# Substitutions in a nanobody modelled against GlcR

The target was the HTH-type transcriptional repressor GlcR.

Target sequence: MLKAERHKYILGKLKEDSRVITTDLAMHLDLSEDTIRRDLNELNGKKFLKKVYGGGIQITDNHPTIFDFIITSEDEKIKIATKALPLLHDGQVIIMSGGSTNLVFAKLIPPSLRATIYTYSLRIAMQLSQHPNIDIIFIGGKMQKNAMVTIGMDVIKVVSKIKADICFIGASGINIQQGLTEIDYEVSIVKKAMMEASDKVVTMFACNKLNTKVPHVVCELSQLSTIVTDLNPKDPRLDEYWKSGVSIL

Starting nanobody (the binder, numbered sequentially along its chain): QVQLQESGGGLVAAGGSLRLSCAASGNVSRIFLMGWYRQAPGKERELVASIILFGYAHYADSVKGRFTISRDNAKNTVYLAMASLKPEDTAVYYCAAAQGLVPMGLWTKESAYDYWGQGTQVTVSS

The predicted pose of the binder on its target:
């Protein structure tokens, strides 16, 4: 394929989707990621697109819209949640944190699953109240309105007494040095209690959370049982995470 | 918005096989759920199988082990491979799709699907 034909394809895809992703373009065109990065650099230099991490976006305004960001995150969360479904088994006692990835996961739980699920997330509790075979236990307390989750000692007291088989903890950021991190201090304390109450600790996040940090450490990577991400488990960006001994899906 | 076109129907002897295809066109971005329904003469339309964007599939009990649903996201096409066909599989088969996230408990409900094809006839002779 001639370079001009590649660029026409890339720009056509950009016009159609408002964005392009380096790994998707490389896969579709059967080319190396380095070739695609050179193409995107050239197109960015000519101002046909704006180069961003992992791809390019359309030059129609100077800011990505929240709509574009939400669309990309939803597809990634569906992929992540689908990968996590085999971790669910009948008879489990489960704790779920809040967050949009856990909400997508809750929506995809098979109606046939018979389990007990504790959550401090109002949104998760509302979603699971519709599930025919889950015994849902909503942990009450002071509401942190931004995340629609309960926090504080009332929540910690209940969580600390749970003997859970598995917990699903969302991430605000994750990195090699600090591990799993959380933006809100009081939420971080509840997440620490969840981890300590559970035999297995699963975290689910999109790849944009890799190598990021926020102020409050929840746990080190070695305390995680499984990472579920939208990346292929063999993706080189995960190599350092594999070294911690965690399983990656 | 989204148009669905079924193909691959026809007449087949009992014990035989068929493969249905359904191609989506139009505004095909973010089709989350695709599936196959069927309607036998004098009966209500029922779910046969459904599959999400990332390959997780659900099957009606009557077809488990005999039918396989798959999708090719690059072609926006869903397939139904039907094996060990029985006369009671005789029906019009409809392709259906939804663009938004649909909780799994709703995949069996017709109201969860935004778009429907015209149908393709499958006839299984004894």
């Amino acid at each position: 394929m001639l370079k001009a034909e590649r660029h026409k394809y890339i720009l056509g895809k950009l016009k159609e989707d408002s964005r392009v992703i380096t790994t998707d373009l490389a896969m579709h065109l059967d080319l190396s990621e380095d070739t695609i990065r050179r193409d995107l650099n050239e197109l960015n230099g000519k101002k046909f697109l704006k180069k961003v991490y992992g791809g390019g976006i359309q030059i129609t305004d100077n800011h990505p819209t929240i709509f574009d960001f939400i669309i990309t995150s939803e597809d990634e969360k569906i992929k992540i949640a689908t990968k996590a479904l085999p971790l669910l088994h009948d008879g489990q006692v489960i704790i779920m944190s809040g967050g949009s990835t856990n909400l997508v996961f809750a929506k995809l739980i098979p109606p046939s699953l018979r389990a007990t699920i504790y959550t401090y997330s109002l949104r998760i509790a509302m979603q699971l109240s519709q599930h025919p075979n889950i015994d849902i236990i909503f942990i009450g307390g002071k509401m942190q309105k931004n995340a629609m989750v309960t926090i504080g000692m009332d929540v910690i007291k209940v969580v600390s007494k749970i003997k859970a088989d598995i917990c699903f903890i969302g991430a605000s950021g994750i990195n090699i040095q600090q591990g799993l991190t959380e933006i809100d201090y009081e939420v971080s304390i509840v997440k620490k209690a969840m981890m300590e109450a559970s035999d297995k600790v699963v975290t689910m996040f999109a790849c944009n959370k890799l190598n990021t940090k926020v102020p409050h450490v929840v746990c080190e990577l070695s305390q995680l049982s499984t990472i579920v991400t939208d990346l292929n488990p063999k993706d080189p960006r995960l190599d350092e995470y594999w070294k911690s001994g965690v399983s990656i899906l | 918005q989204v148009q669905l076109q079924e193909s691959g129907g026809g007449l087949v002897a009992a014990g035989g096989s068929l493969r249905l295809s359904c191609a989506a066109s139009g505004n095909v971005s973010r089709i989350f759920l695709m599936g196959w329904y069927r309607q036998a003469p004098g009966k209500e339309r029922e779910l046969v199988a459904s599959i999400i964007l990332f390959g997780y599939a659900h099957y009606a009990d009557s077809v488990k082990g005999r039918f396989t649903i798959s999708r090719d996201n690059a072609k926006n096409t869903v397939y139904l491979a039907m094996a060990s066909l029985k006369p009671e599989d005789t029906a019009v088969y409809y392709c259906a799709a939804a663009q938004g996230l649909v909780p799994m408990g709703l995949w069996t409900k017709e109201s969860a699907y935004d778009y429907w094809g015209q149908g393709t006839q499958v006839t299984v002779s004894s």

All structures and binding effects described here were computed, and none was measured.

## Round 1

Phe54Thr, in CDR2, made a far better predicted binder than the starting design and became the parent. The phenylalanine had rested against the target's Asp75, Ile78, Lys79 and Thr82, all on one helix. Threonine gave up Asp75, kept the others and added a hydrogen bond to Thr82. A small side chain offering both a methyl and a hydroxyl probably suited this partly polar surface better than a ring.

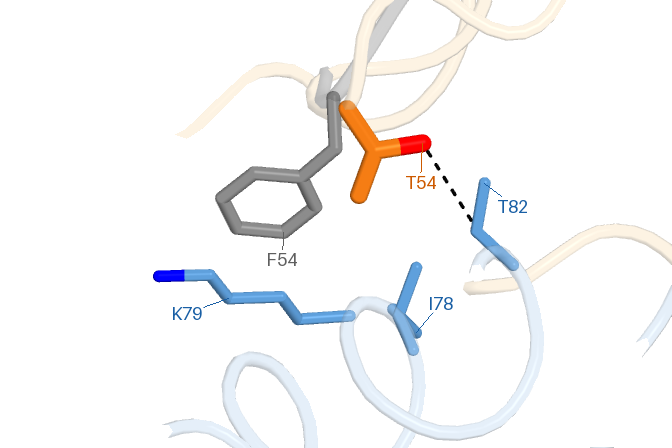
Phe54Thr beside the target's Ile78, Lys79 and Thr82, with the old binder laid onto the new pose (old side chain gray, new orange, target blue). Each close-up shows one of several predicted models, with close polar atoms joined by dashes; the discussion ignores those that don't recur across predictions.

## Round 2

Phe32Leu/Met104Val/Gly105Val was a better predicted binder and replaced the parent. In CDR3, the binder's Val104 lost methionine's contact with target Pro110 but kept the backbone hydrogen bond to Lys107. Where glycine had only grazed target Pro111, Val105 settled against both Pro111 and His131, while Leu32 in CDR1 loosened its contact with target Ile78. The binder's Tyr56 also gained a hydrogen bond to the backbone of target Leu108. Added nonpolar contact at 105 may have helped, but no substitution was tested alone.

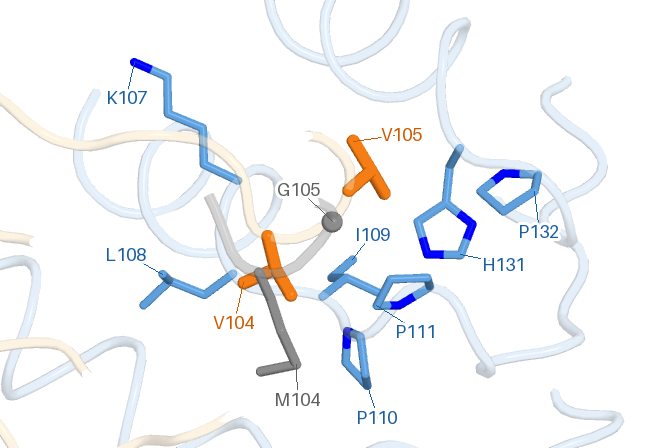
Met104Val and Gly105Val near target residues Lys107 to Pro111, His131 and Pro132.

## Round 3

Ile52Val/Tyr56Val/Leu101Thr/Leu106Phe gave a far poorer predicted binder, so the parent stayed. The variant could not be placed reliably, leaving only the old contacts as a guide. The binder's Ile52 had touched target Leu108, Tyr56 had reached Leu85 and the Leu108 backbone, and Leu101 had nestled among the target's Ile78, Val104 and Lys107. Shortening all three plausibly removed hydrophobic contact, and valine could not supply tyrosine's hydroxyl.

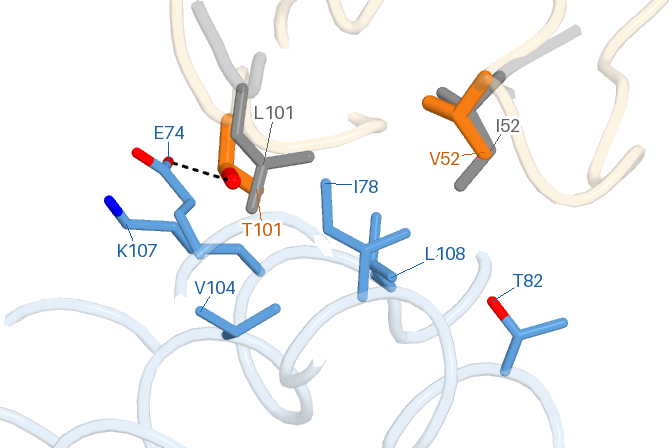
Leu101Thr and Ile52Val with the target's Glu74, Ile78, Thr82, Val104, Lys107 and Leu108.

## Round 4

With Leu32Asn/Thr54Phe/Pro103Gln, the design was a far poorer predicted binder and was dropped. Restoring phenylalanine at 54 removed the hydrogen bond to target Thr82, and the binder's Arg30 lost a salt bridge to Glu74. Gln103 formed new hydrogen bonds to target Gln127, while Asn32 remained as peripheral as leucine. Round 1 makes position 54 the likeliest cause, though the other substitutions may have contributed.

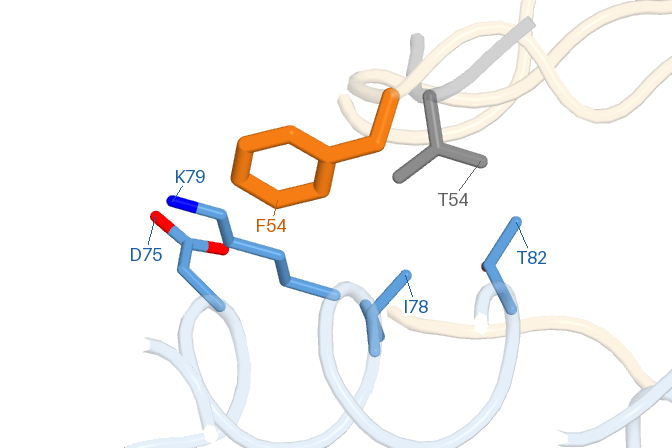
Thr54Phe against the target's Asp75, Ile78, Lys79 and Thr82.

## Round 5

Ser29Arg/Leu32His/Ile52Thr/Leu101Thr was a far poorer predicted binder than the parent and was set aside. No dependable binding geometry emerged. The binder's Ser29 and Leu32 had contributed little contact, whereas Ile52 and Leu101 had met the target's Leu108, Ile78 and Val104. Smaller, polar threonines probably matched that greasy surface badly, an inference consistent with round 3.

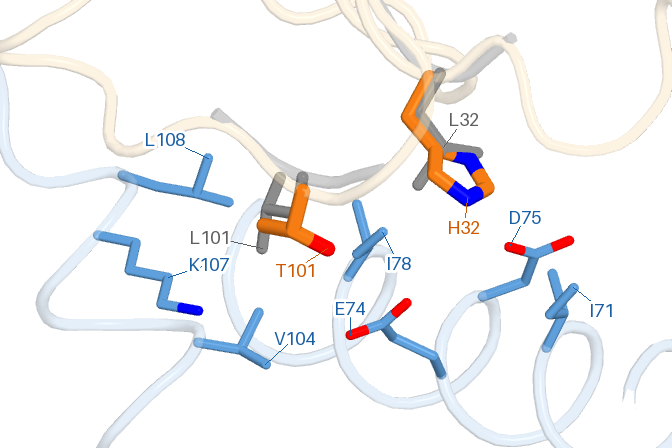
Leu101Thr and Leu32His laid onto the parent's pose, near target residues including Glu74, Ile78, Val104 and Leu108.

## Round 6

Leu53Ile/Ala98Ser/Gln99Lys/Ala112Glu produced a better predicted binder, which became the parent. Ile53 withdrew from leucine's faint contact with target Asp75 and Ile78, Lys99 only brushed target His28, and the binder's Ser98 and Glu112 made no lasting contact. Elsewhere, its Arg30 gained contact with target Met27, and Leu32 with Ile78. The loops may have shifted subtly, but the substituted residues' own contacts did not explain the gain.

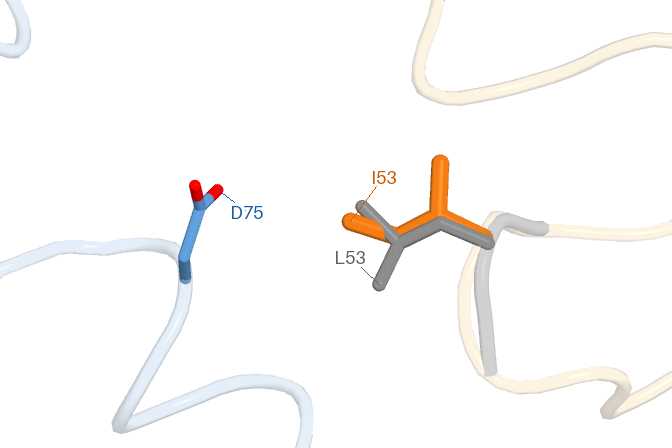
Leu53Ile near target Asp75, with the old binder laid onto the new pose.

## Round 7

Thr54Tyr made a poorer predicted binder and was not kept. Tyrosine lay against the target's Ile78 and Lys79 but lost Thr82, hydrogen bond included. The binder's Tyr56 also lost its bond to the target Leu108 backbone. A hydroxyl alone was apparently not enough: at the far end of a ring, it was probably out of position for Thr82.

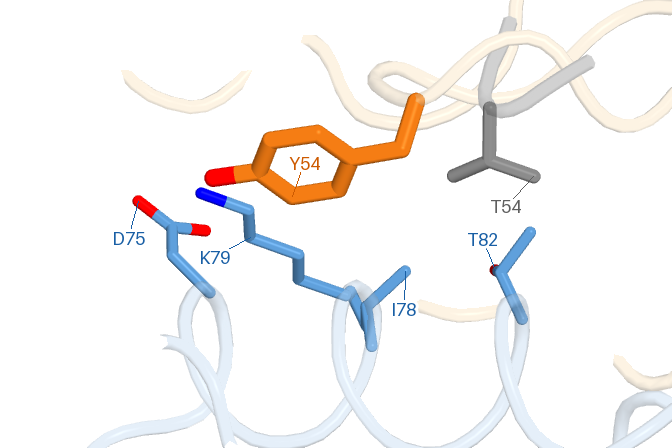
Thr54Tyr beside the target's Asp75, Ile78, Lys79 and Thr82.

## Round 8

The parent was retained over Thr54Glu/Val105Pro/Ser111Asp, a far poorer predicted binder. Its placement on the target was uncertain. Glutamate replaced the threonine bonded to target Thr82, putting a charge near hydrophobic Ile78. Proline replaced the valine that met the target's Pro111, Gln130 and His131, and may have distorted CDR3. Either could have mattered, while the binder's Ser111 had made no steady contact to lose.

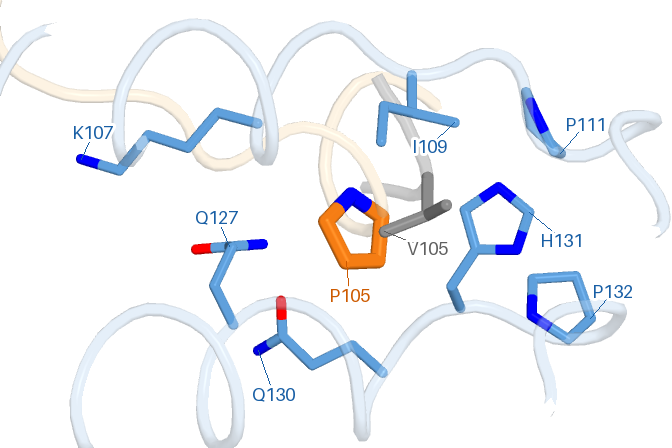
Val105Pro laid onto the parent's pose, near target residues including Pro111, Gln130 and His131.

## Round 9

Ile53Leu/Lys99Thr/Val104Met was a poorer predicted binder, leaving the parent in place. Met104 kept the backbone bond to target Lys107 and regained Pro110, Leu53 again skimmed Asp75 and Ile78, and Thr99 lost the faint touch on His28. Meanwhile, the binder's Arg30 lost its salt bridge to Asp75, Tyr56 its bond to Leu108, and His58 its contact with Pro111. These indirect losses may have outweighed methionine's extra reach, but could not be traced to one substitution.

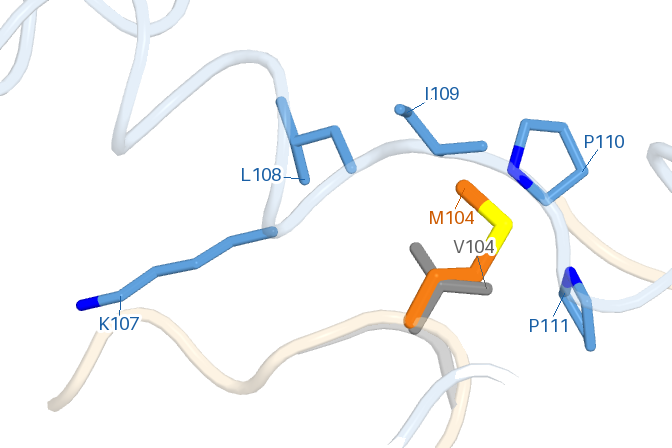
Val104Met alongside target residues Lys107 to Pro111.

## Round 10

Thr54Asp/His58Tyr/Gly100Asp/Leu106Ile yielded a far poorer predicted binder and was discarded. The modelled complex was too uncertain to show new contacts. Aspartate lacked the methyl and hydroxyl with which Thr54 had met the target's Ile78 and Thr82, and tyrosine enlarged the residue against target Pro111. The binder's Gly100 and Leu106 had little or no contact, although replacing glycine could have restricted CDR3.

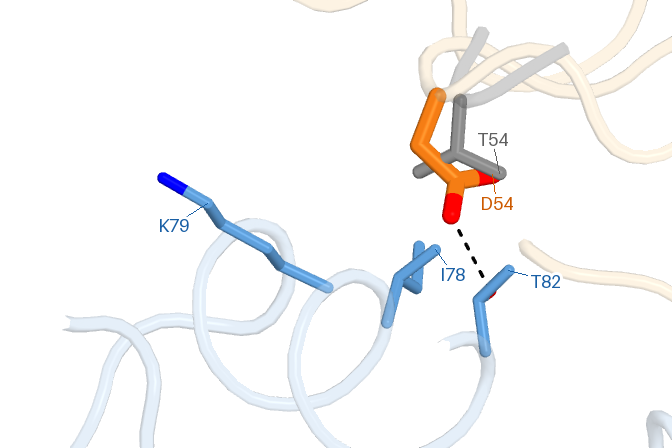
Thr54Asp with the target's Ile78, Lys79 and Thr82.

## Round 11

Arg30Lys/His58Arg/Pro103Ile was also a far poorer predicted binder and went no further. It found no trustworthy position on the target. The binder's Arg30 had formed salt bridges with Glu74 and Asp75, and lysine, despite its charge, may have spanned them less well than arginine's broad guanidinium group. The other substitutions altered His58, beside target Pro111, and Pro103, beside Lys107 and Gln127, so the cause remained open.

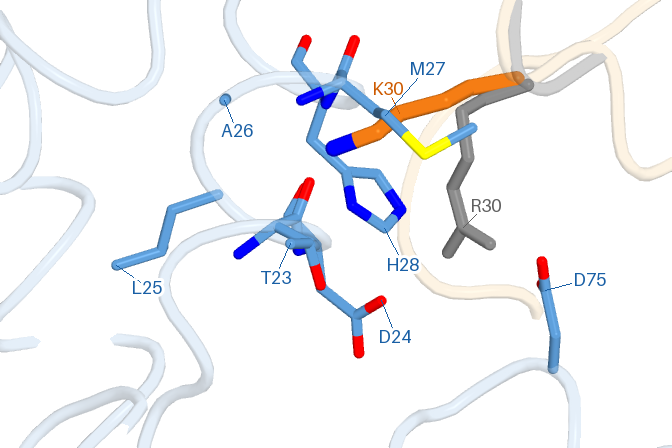
Arg30Lys laid onto the parent's pose, near target residues Thr23 to His28 and Asp75.

## Round 12

Ser29Pro, in CDR1, was about as good a predicted binder as the parent, which was kept. Serine had lightly touched the target's Met27 and Asp30. Proline sat more firmly against Met27, but the binder's neighbouring Arg30 lost that same contact, so the exchange may simply have cancelled out.

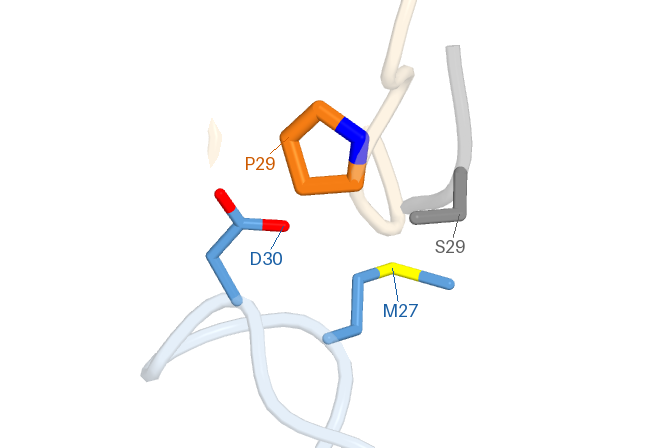
Ser29Pro next to the target's Met27 and Asp30.

## Round 13

Asn27His/Leu101Tyr/Pro103Val/Leu106Tyr gave a far poorer predicted binder and was not carried forward. No credible arrangement of the complex was obtained. In the parent, Asn27 had hydrogen-bonded to target Asp30, Leu101 had filled the site by Ile78, and Pro103 had lain against Lys107 and Gln127, while Leu106 only grazed Gln130. Added bulk and the loss of proline's rigidity could both have disturbed CDR3.

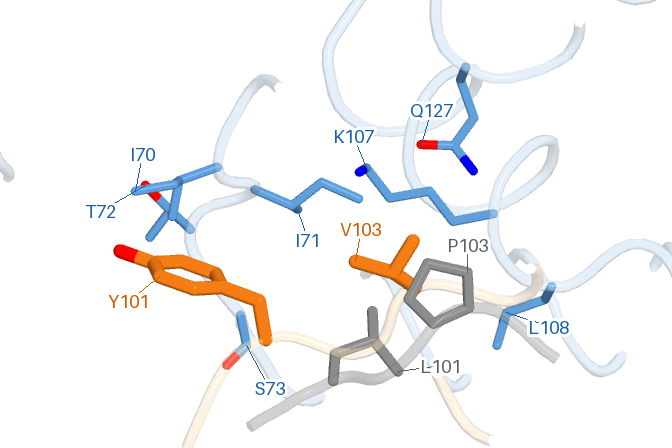
Leu101Tyr and Pro103Val with target residues including Ile71, Lys107, Leu108 and Gln127.

## Round 14

Leu101Tyr alone made a far poorer predicted binder, and the parent stood. Tyrosine kept contact with target Ile78 but left Val104 and Lys107, instead hydrogen-bonding to the backbone of Glu74 and Asp75. The ring probably did not fit leucine's site, and the new polar bonds did not compensate. This substitution could by itself account for much of round 13's result.

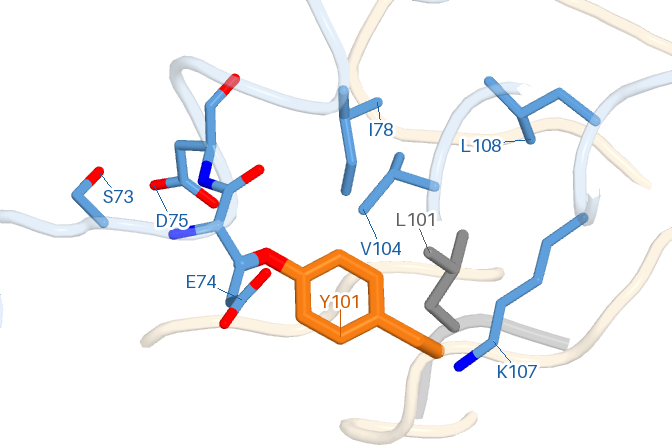
Leu101Tyr among target residues including Glu74, Asp75, Ile78, Val104 and Lys107.

## The resulting design

The best design came from round 6 and carried the substitutions of rounds 1, 2 and 6. It was a far better predicted binder than the start, with a confidently modelled interface.

Final sequence: QVQLQESGGGLVAAGGSLRLSCAASGNVSRILLMGWYRQAPGKERELVASIIITGYAHYADSVKGRFTISRDNAKNTVYLAMASLKPEDTAVYYCAASKGLVPVVLWTKESEYDYWGQGTQVTVSS

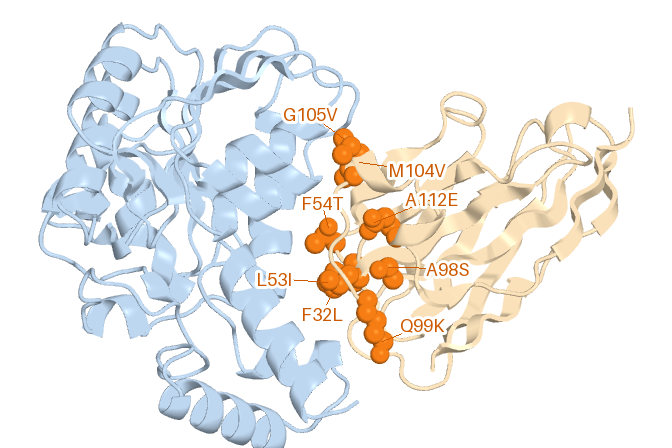
The whole final complex, with the target pale blue, the binder pale orange and side chains that differ from the start as orange spheres.

## What GlcR wants from a binder

The clearest evidence came from single substitutions. The predictions favored threonine at binder position 54, touching target Ile78 and bonding to Thr82, and leucine at 101, among the target's Ile78, Val104 and Lys107.

Other preferences were inferred from combined substitutions. The favored binder placed Ile52 and Tyr56 by target Leu108, His58 by Pro111, and Pro103 by Gln127. It had compact valines at 104 and 105, with the backbone of 104 bonded to target Lys107. In CDR1, Arg30 paired with the target's Glu74 and Asp75, and Asn27 bonded to Asp30, while position 29 tolerated proline.

The predictions argued against phenylalanine or tyrosine at 54 and tyrosine at 101. Less certainly, they disfavored acidic residues at 54 and smaller or more polar ones at 52 and 101. New hydrogen bonds appeared worthwhile only when the surrounding nonpolar fit was preserved.